A minibinder against a KOW domain-containing protein

The target was a KOW domain-containing protein from Eubacteriales, possibly a single domain of it, with this sequence: MPWYVLRTAVGKEDWALVLLQRVFDDINIVFPKRRLSWRKKGRVIDVVKPLFSGYLFVSASQRQVIRLNLWLRTQKVDIWFLKVGNFLTPISEQEMIIIRKLLSSDGIVEESQIVKAGQRVMVVSGPLVGLEGIIKECSRRNRRITIGVTVAGEERQVELEGNWVDVY

The starting design was a three-helix minibinder of 74 residues: MSRPERVFRGKLSYYKRQRDKVKAKLDNGELSDEEFAEELAGLNPIFDDARRYFKRHLPNEDFNEAVLDFLRSN

Folding the sequences together gives this model.
Amino acid sequence: MPWYVLRTAVGKEDWALVLLQRVFDDINIVFPKRRLSWRKKGRVIDVVKPLFSGYLFVSASQRQVIRLNLWLRTQKVDIWFLKVGNFLTPISEQEMIIIRKLLSSDGIVEESQIVKAGQRVMVVSGPLVGLEGIIKECSRRNRRITIGVTVAGEERQVELEGNWVDVY
Amino acid sequence: MSRPERVFRGKLSYYKRQRDKVKAKLDNGELSDEEFAEELAGLNPIFDDARRYFKRHLPNEDFNEAVLDFLRSN
């Protein structure tokens, strides 16, 4: 089943998901999110943010996408399919495989456990196990790992939560 | 379940039945893709009625959560 990208206004992704699911409960729509720890004034706050702001992922046949797109035209809403050129193009299988590997069953990218061995970092558990090749930089101080993920042929950098553990 | 919650879920059930009839017409070859989209859009007033009822009688509850809870159980 191919995957397509729907765009929304930033911050309207959950609203768009509900809107679409009330009409098309037979279409698999995913809103990827990431869990981060945010530290302010000695407090640690667990936050869940979009993995890609203004992006939903739709697993559907070409006919289902055509029907969904026709229905969207009847609505005065800021939701549209991402196009490459003038064409509704599914994202590549390889792009979606990486995104799906990152997600928990709840559609959230959780923290990864990191070990520093000399000049290298190794992921010992969590969503980045086996995906070290997409890591762009790490900040142990900020507990963040920046990864590069390609979506519809464009690389996007996102920050994920990292937890550095000591090895003896 | 409160009485307003029961009435709201009844309105959503009615919406779902009308939606499922439109989907059945498509599955039976009675509608083009364009006609299907138009008939689905014609159901907006039914859903909007449920939304207005919810906002009026259940103003302290989350509308989107209530809709999702209904869809998951039905």

The site was mostly helical, with the target's hydrophobic V18, V23, F24, L70 and W71 lying among its charged R22, D25 and R67. The binder's first helix met target R22, V23, D25 and R67, its second crossed the hydrophobic patch to target T74 and Q75, and its third rested on target V18 and R22. All structures and outcomes here were computed, and none came from an assay. Each trial made two swaps in the working design, the best binder up to that point.

Trial 1. Consider F47M with L71H. The pair greatly weakened predicted binding. Both original side chains, from the second and third helices, had lain against target R22, and the variant could not be placed reliably. Lost packing around that arginine was a plausible cause.

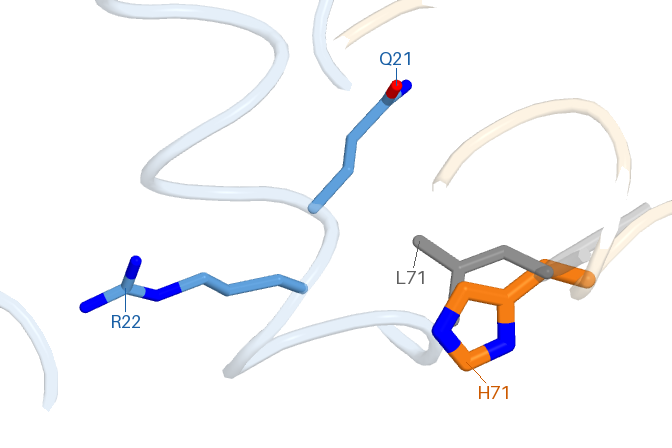
L71H is overlaid on the earlier pose near target Q21 and R22, with the old side chain gray, the new one orange and target residues blue. Only one of the repeated predictions is pictured each time, with dashes for its possible hydrogen bonds; the description keeps to bonds found in a majority of the models.

Trial 2. Introduced into the working design, R9Q and E61L produced a gain in predicted binding. Neither position, one in the first helix and one in a loop, kept a steady contact with the target before or after, so the contacts did not explain the gain. Both swaps were carried forward.

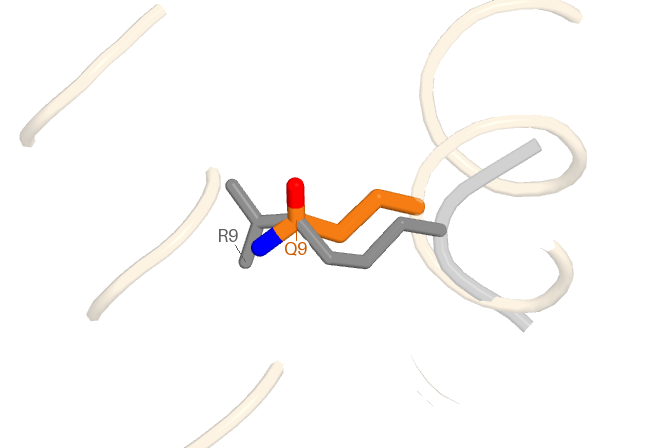
R9Q is shown with no target residue near enough to draw.

Trial 3. R19W and D33Y appeared to leave predicted affinity far lower. Binder R19 had hydrogen-bonded to the backbone of target R22, touched V23 and paired with D25, while binder D33 had formed salt bridges with target R63 and R67. Aromatic rings could replace neither charge, which may explain why no dependable pose emerged.

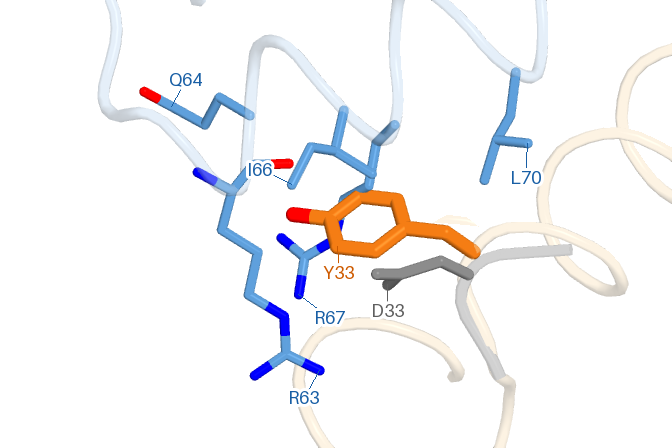
D33Y is overlaid on the earlier pose near target R63, R67 and L70.

Trial 4. Take L40F with N44L, both in the second helix. They hurt modelled binding badly. Binder L40 had nestled against target V23, F24 and W71, and binder N44 had hydrogen-bonded to target R22 and Q75. The variant's placement was uncertain, perhaps through added bulk, lost hydrogen bonds or both.

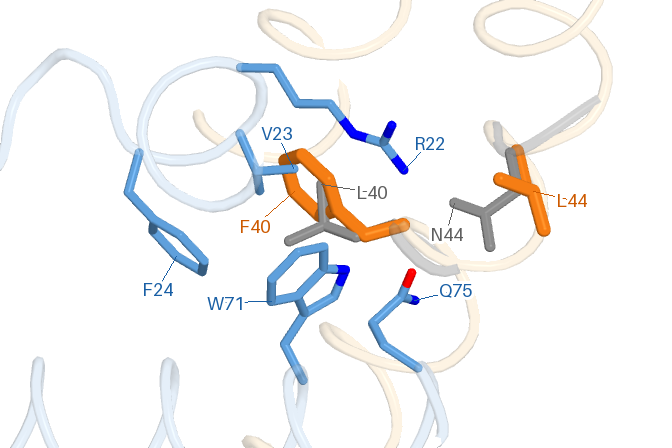
L40F and N44L are overlaid on the earlier pose among target R22, V23, F24, W71 and Q75.

Trial 5. Made in the working design, L26D and L68F produced a loss in predicted binding. Binder position 26, in the first helix, traded packing against target R67 for a salt bridge. In the third helix, F68 reached target L17 as well as V18 and Q21. Binder K23, however, lost its hydrogen bond to the backbone of target V23, and the new contacts apparently did not repay their cost.

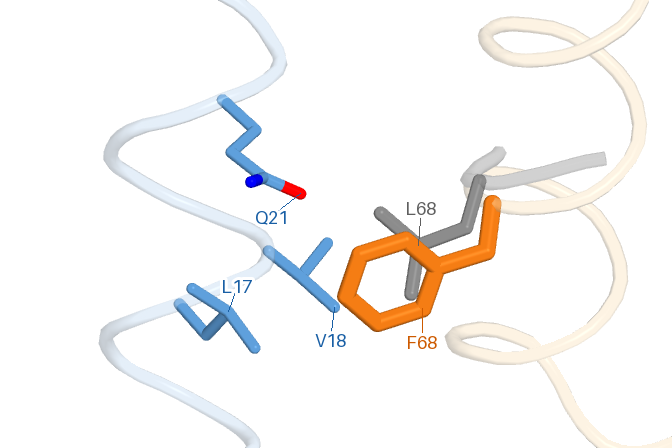
L68F is shown beside target L17, V18 and Q21.

Trial 6. L26R and L68R seemed to leave computed affinity much lower. Binder R26 still lay against target R67 but brought like charges together, and binder R68 only grazed target D14, V18 and Q21, where leucine had packed against the last two. Repulsion and poorer hydrophobic contact may both have contributed.

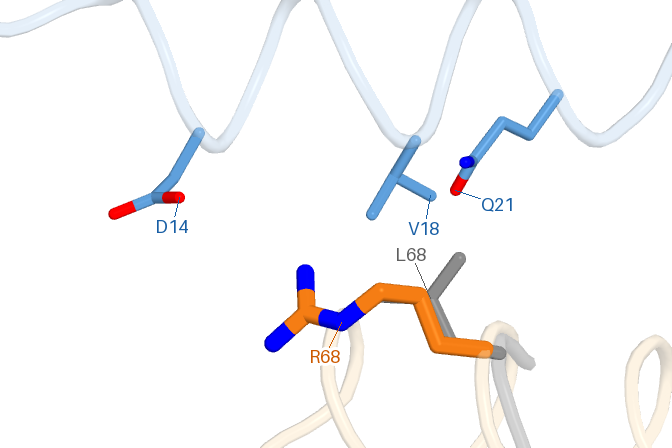
L68R is shown beside target D14, V18 and Q21.

Trial 7. Consider A41S with N64V. Together they helped predicted binding. In the second helix, alanine had simply touched target T74, whereas the serine hydrogen-bonded to T74 and Q75. In the third, valine extended the asparagine's contact with target V18 to D14 and W15. Binder F47, F63 and L68 gained contacts with target V18, W15 and L17 respectively, although binder K23 lost its backbone hydrogen bond and binder L40 left target F24. A hydroxyl among polar groups and a valine on a largely nonpolar surface both made chemical sense, but their shares could not be separated. Both swaps were kept.

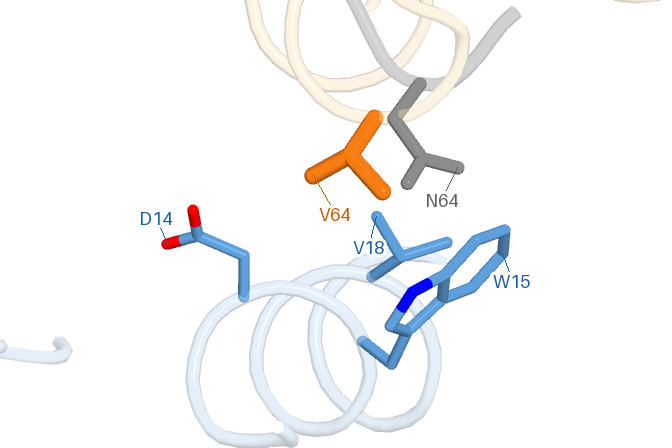
N64V is shown beside target D14, W15 and V18.

Trial 8. Brought into the new working design, N44D and E65Q produced a large loss in predicted binding. Binder D44 kept the hydrogen bond to target Q75 and replaced the one to R22 with a salt bridge, while position 65 made no steady contact in either form. The binder shifted, parting its F36, S41 and F47 from target F24, Q75 and V18 respectively, which probably outweighed the new ion pair.

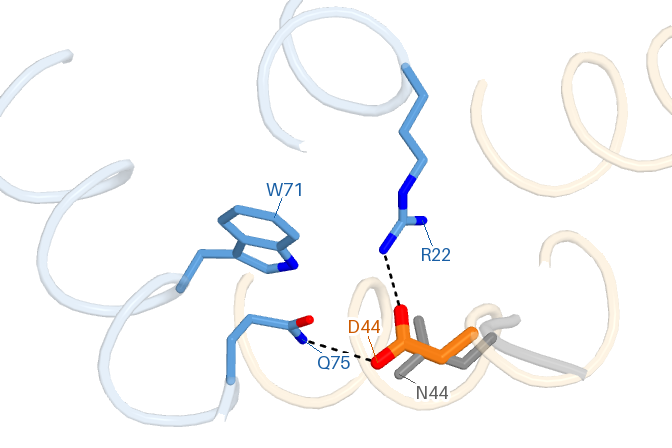
N44D is shown beside target R22, W71 and Q75.

Trial 9. L40F and F47W appeared to leave modelled affinity far lower. Binder position 40 retained target V23 and W71 and added R22, position 47 stayed on target V18 and R22, and binder R19 gained a hydrogen bond to the backbone of target Q21. These contacts did not account for the loss, though the larger rings may have fitted less comfortably.

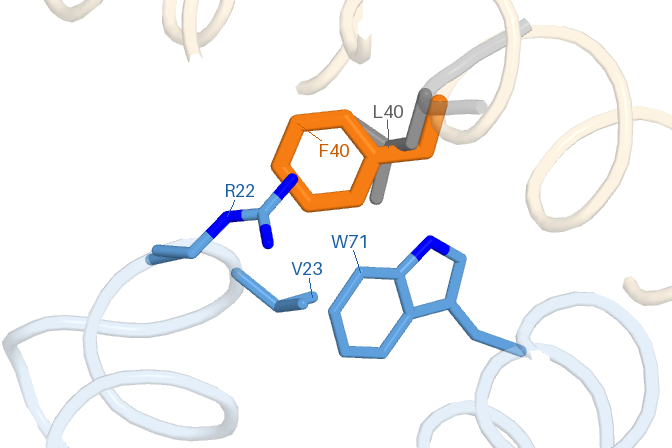
L40F is shown beside target R22, V23 and W71.

Trial 10. Take R19L with L40W. They sharply reduced predicted binding and left no trustworthy pose. Leucine could not reproduce the arginine's polar bonds to target R22 and D25, and tryptophan may have been too large for the place against target V23 and W71.

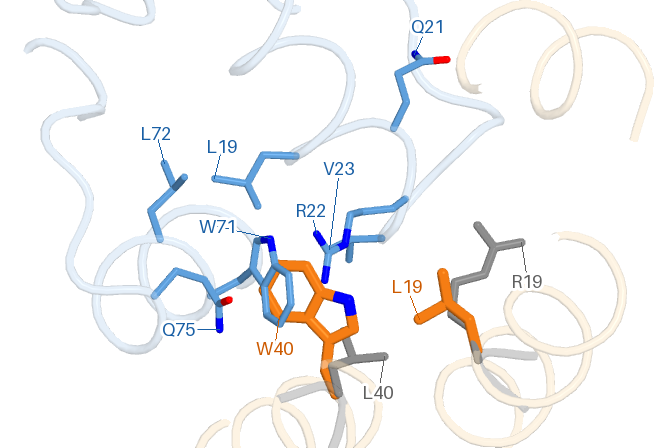
R19L and L40W are overlaid on the earlier pose near target Q21, R22, V23 and W71.

Trial 11. Introduced together, R19S and F36W produced a steep loss in computed binding. In the second helix, W36 added target R67 and W71 to the phenylalanine's contacts with V23 and F24, but binder S19 merely brushed target R22. Binder K16 took over the pairing with target D25, and binder Y15 moved its hydrogen bond from the backbone of target R22 to the side chain. These adjustments may have been a poor substitute for the binder's arginine.

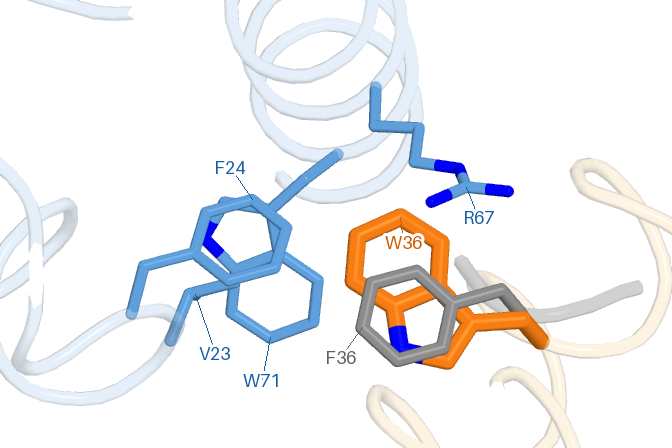
F36W is shown among target V23, F24, R67 and W71.

Trial 12. R51Y and L71N seemed to leave predicted affinity much lower. Binder R51, in the second helix, had scarcely reached target W15, whereas binder L71 had packed against target Q21 and R22. The variant had no reliable pose. Losing the leucine was the readier explanation, but it was not tested alone.

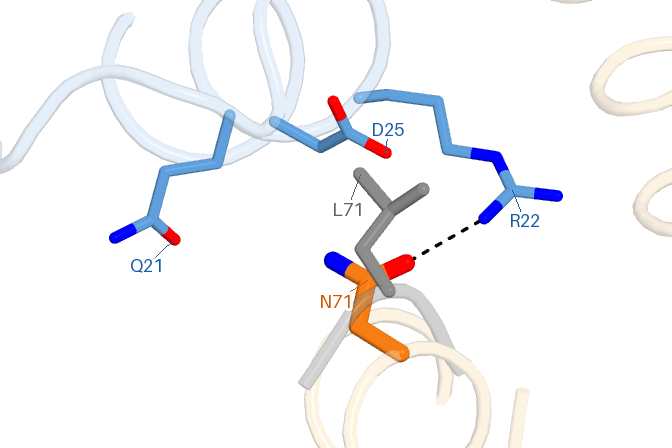
L71N is shown beside target Q21, R22 and D25.

Trial 13. Consider N44S with F47Y. They hurt predicted binding severely, and the binder's position became uncertain. Serine was perhaps too short to bridge target R22 and Q75 as asparagine had, and tyrosine added a hydroxyl to a ring that had rested on target V18 and R22.

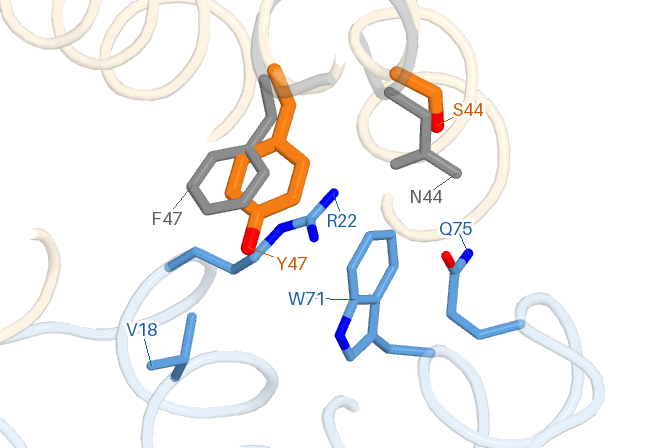
N44S and F47Y are overlaid on the earlier pose near target V18, R22, W71 and Q75.

Trial 14. Placed in the working design's first helix, K23V and L26A produced a large loss in modelled binding. Binder K23 had by then only skimmed target V23, and binder L26 had leaned on target R67. No convincing pose remained, possibly because alanine offered less packing surface and valine tends to suit helices poorly.

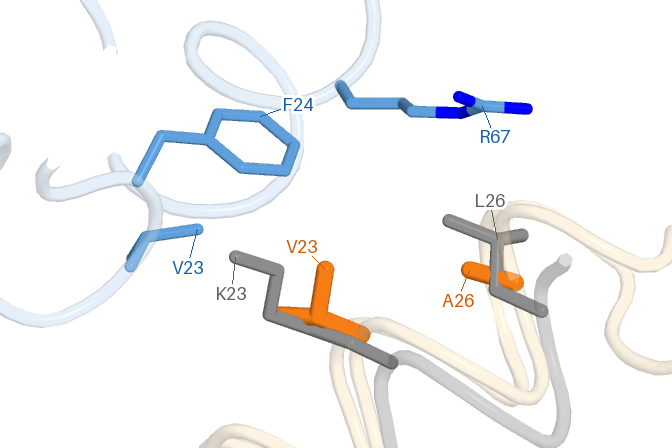
K23V and L26A are overlaid on the earlier pose near target V23, F24 and R67.

Trial 15. R19H and F47Y appeared to leave computed affinity far lower, again without a dependable pose. Histidine, shorter and mostly neutral, was unlikely to span target R22, V23 and D25 as arginine had. The tyrosine may also have disturbed packing against target V18 and R22.

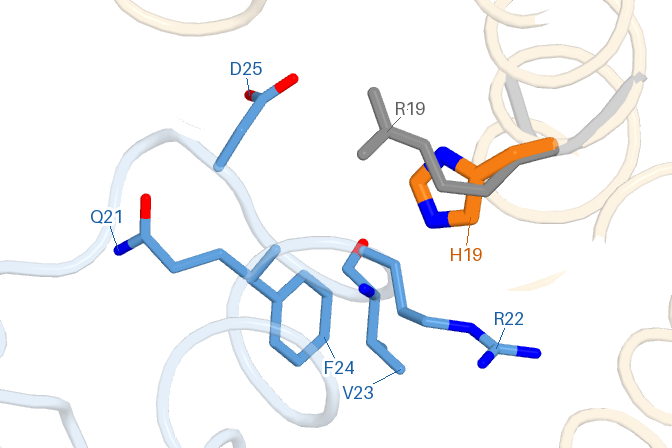
R19H is overlaid on the earlier pose near target R22, V23 and D25.

Trial 16. Take L26D with F47Q. They left predicted binding about the same. The binder adopted a different pose, however, in which position 26 exchanged target R67 for a salt bridge with K83, and position 47 exchanged target V18 and R22 for K12. The result therefore said little about tolerance at the original interface, and the swaps were not kept.

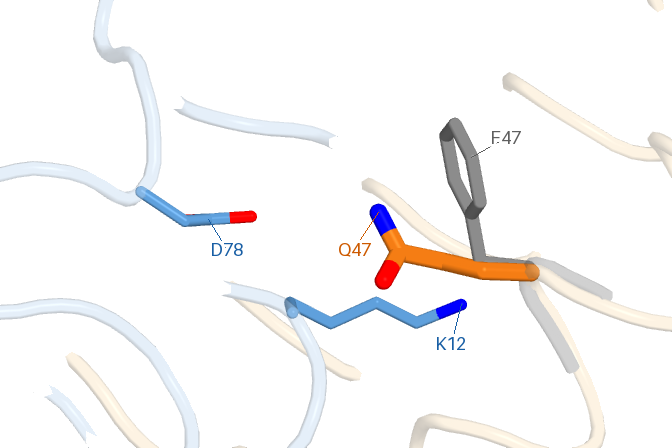
F47Q is shown near target K12 and D78, with the old binder overlaid on the new pose.

Trial 17. Made in the working design, F36M and N44S produced a heavy loss in predicted binding. Binder F36 had covered target V23 and F24, and binder N44 had linked target R22 and Q75. A flexible methionine and a shorter serine may have loosened both holds, as the variant could not be placed with confidence.

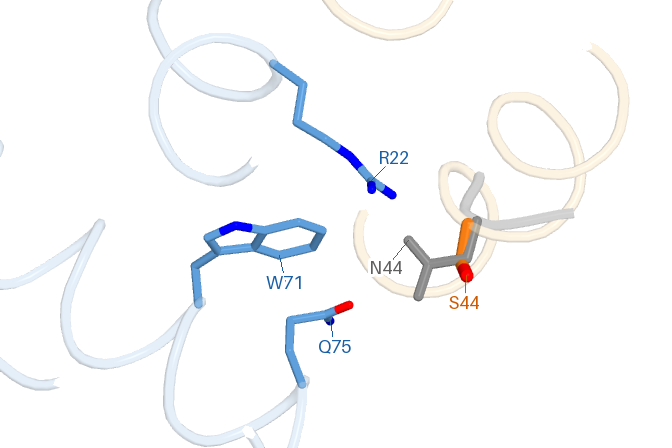
N44S is overlaid on the earlier pose near target R22, W71 and Q75.

Trial 18. F47E and L71Q seemed to leave predicted affinity much lower. Both original residues had packed against target R22. In a different pose, binder E47 formed a salt bridge with target K12, and binder Q71 hardly reached target Q75 and K76. The polar pair presumably could not sustain the original packing.

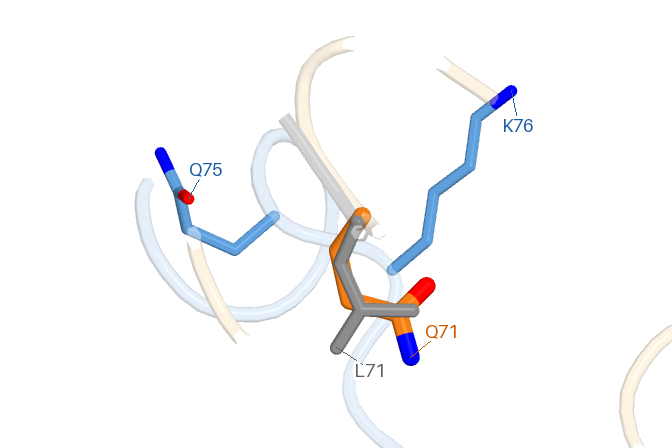
L71Q is shown near target Q75 and K76, with the old binder overlaid on the new pose.

The best design was that of trial 7, carrying R9Q, A41S, E61L and N64V. Its interface was modelled with confidence, and it was predicted to bind far better than the start. Its sequence was: MSRPERVFQGKLSYYKRQRDKVKAKLDNGELSDEEFAEELSGLNPIFDDARRYFKRHLPNLDFVEAVLDFLRSN

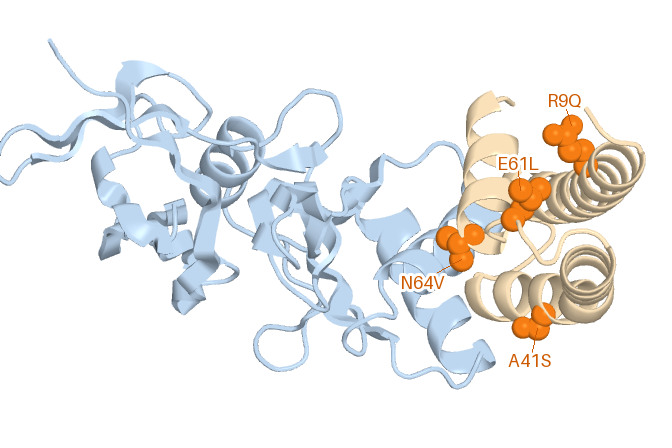
The final complex is shown with the target pale blue, the binder pale orange and the side chains changed from the start as orange spheres.

The predictions favored a hydrophobic binder face with side chains of the proper size. Binder F36 and L40 together covered target V23, F24 and W71, binder F47 and L71 flanked target R22, and binder L26 lay on target R67. In the third helix, binder F63, V64, V67 and L68 spread over the patch formed by target W15, L17 and V18. Around this face, the favored polar residues were a long, positive R19 for target D25 and the backbone of R22, an acidic D33 for target R67, a small S41 for target T74 and Q75, and a neutral amide, N44, between target R22 and Q75.

Because the swaps came in pairs, each single preference remained an inference. On that footing, the predictions favored keeping binder R19, F36, N44 and F47, and avoiding aromatic bulk at 40, charge at 26 or 68, and polar residues at 71. A larger ring or a new salt bridge was not enough to improve predicted binding.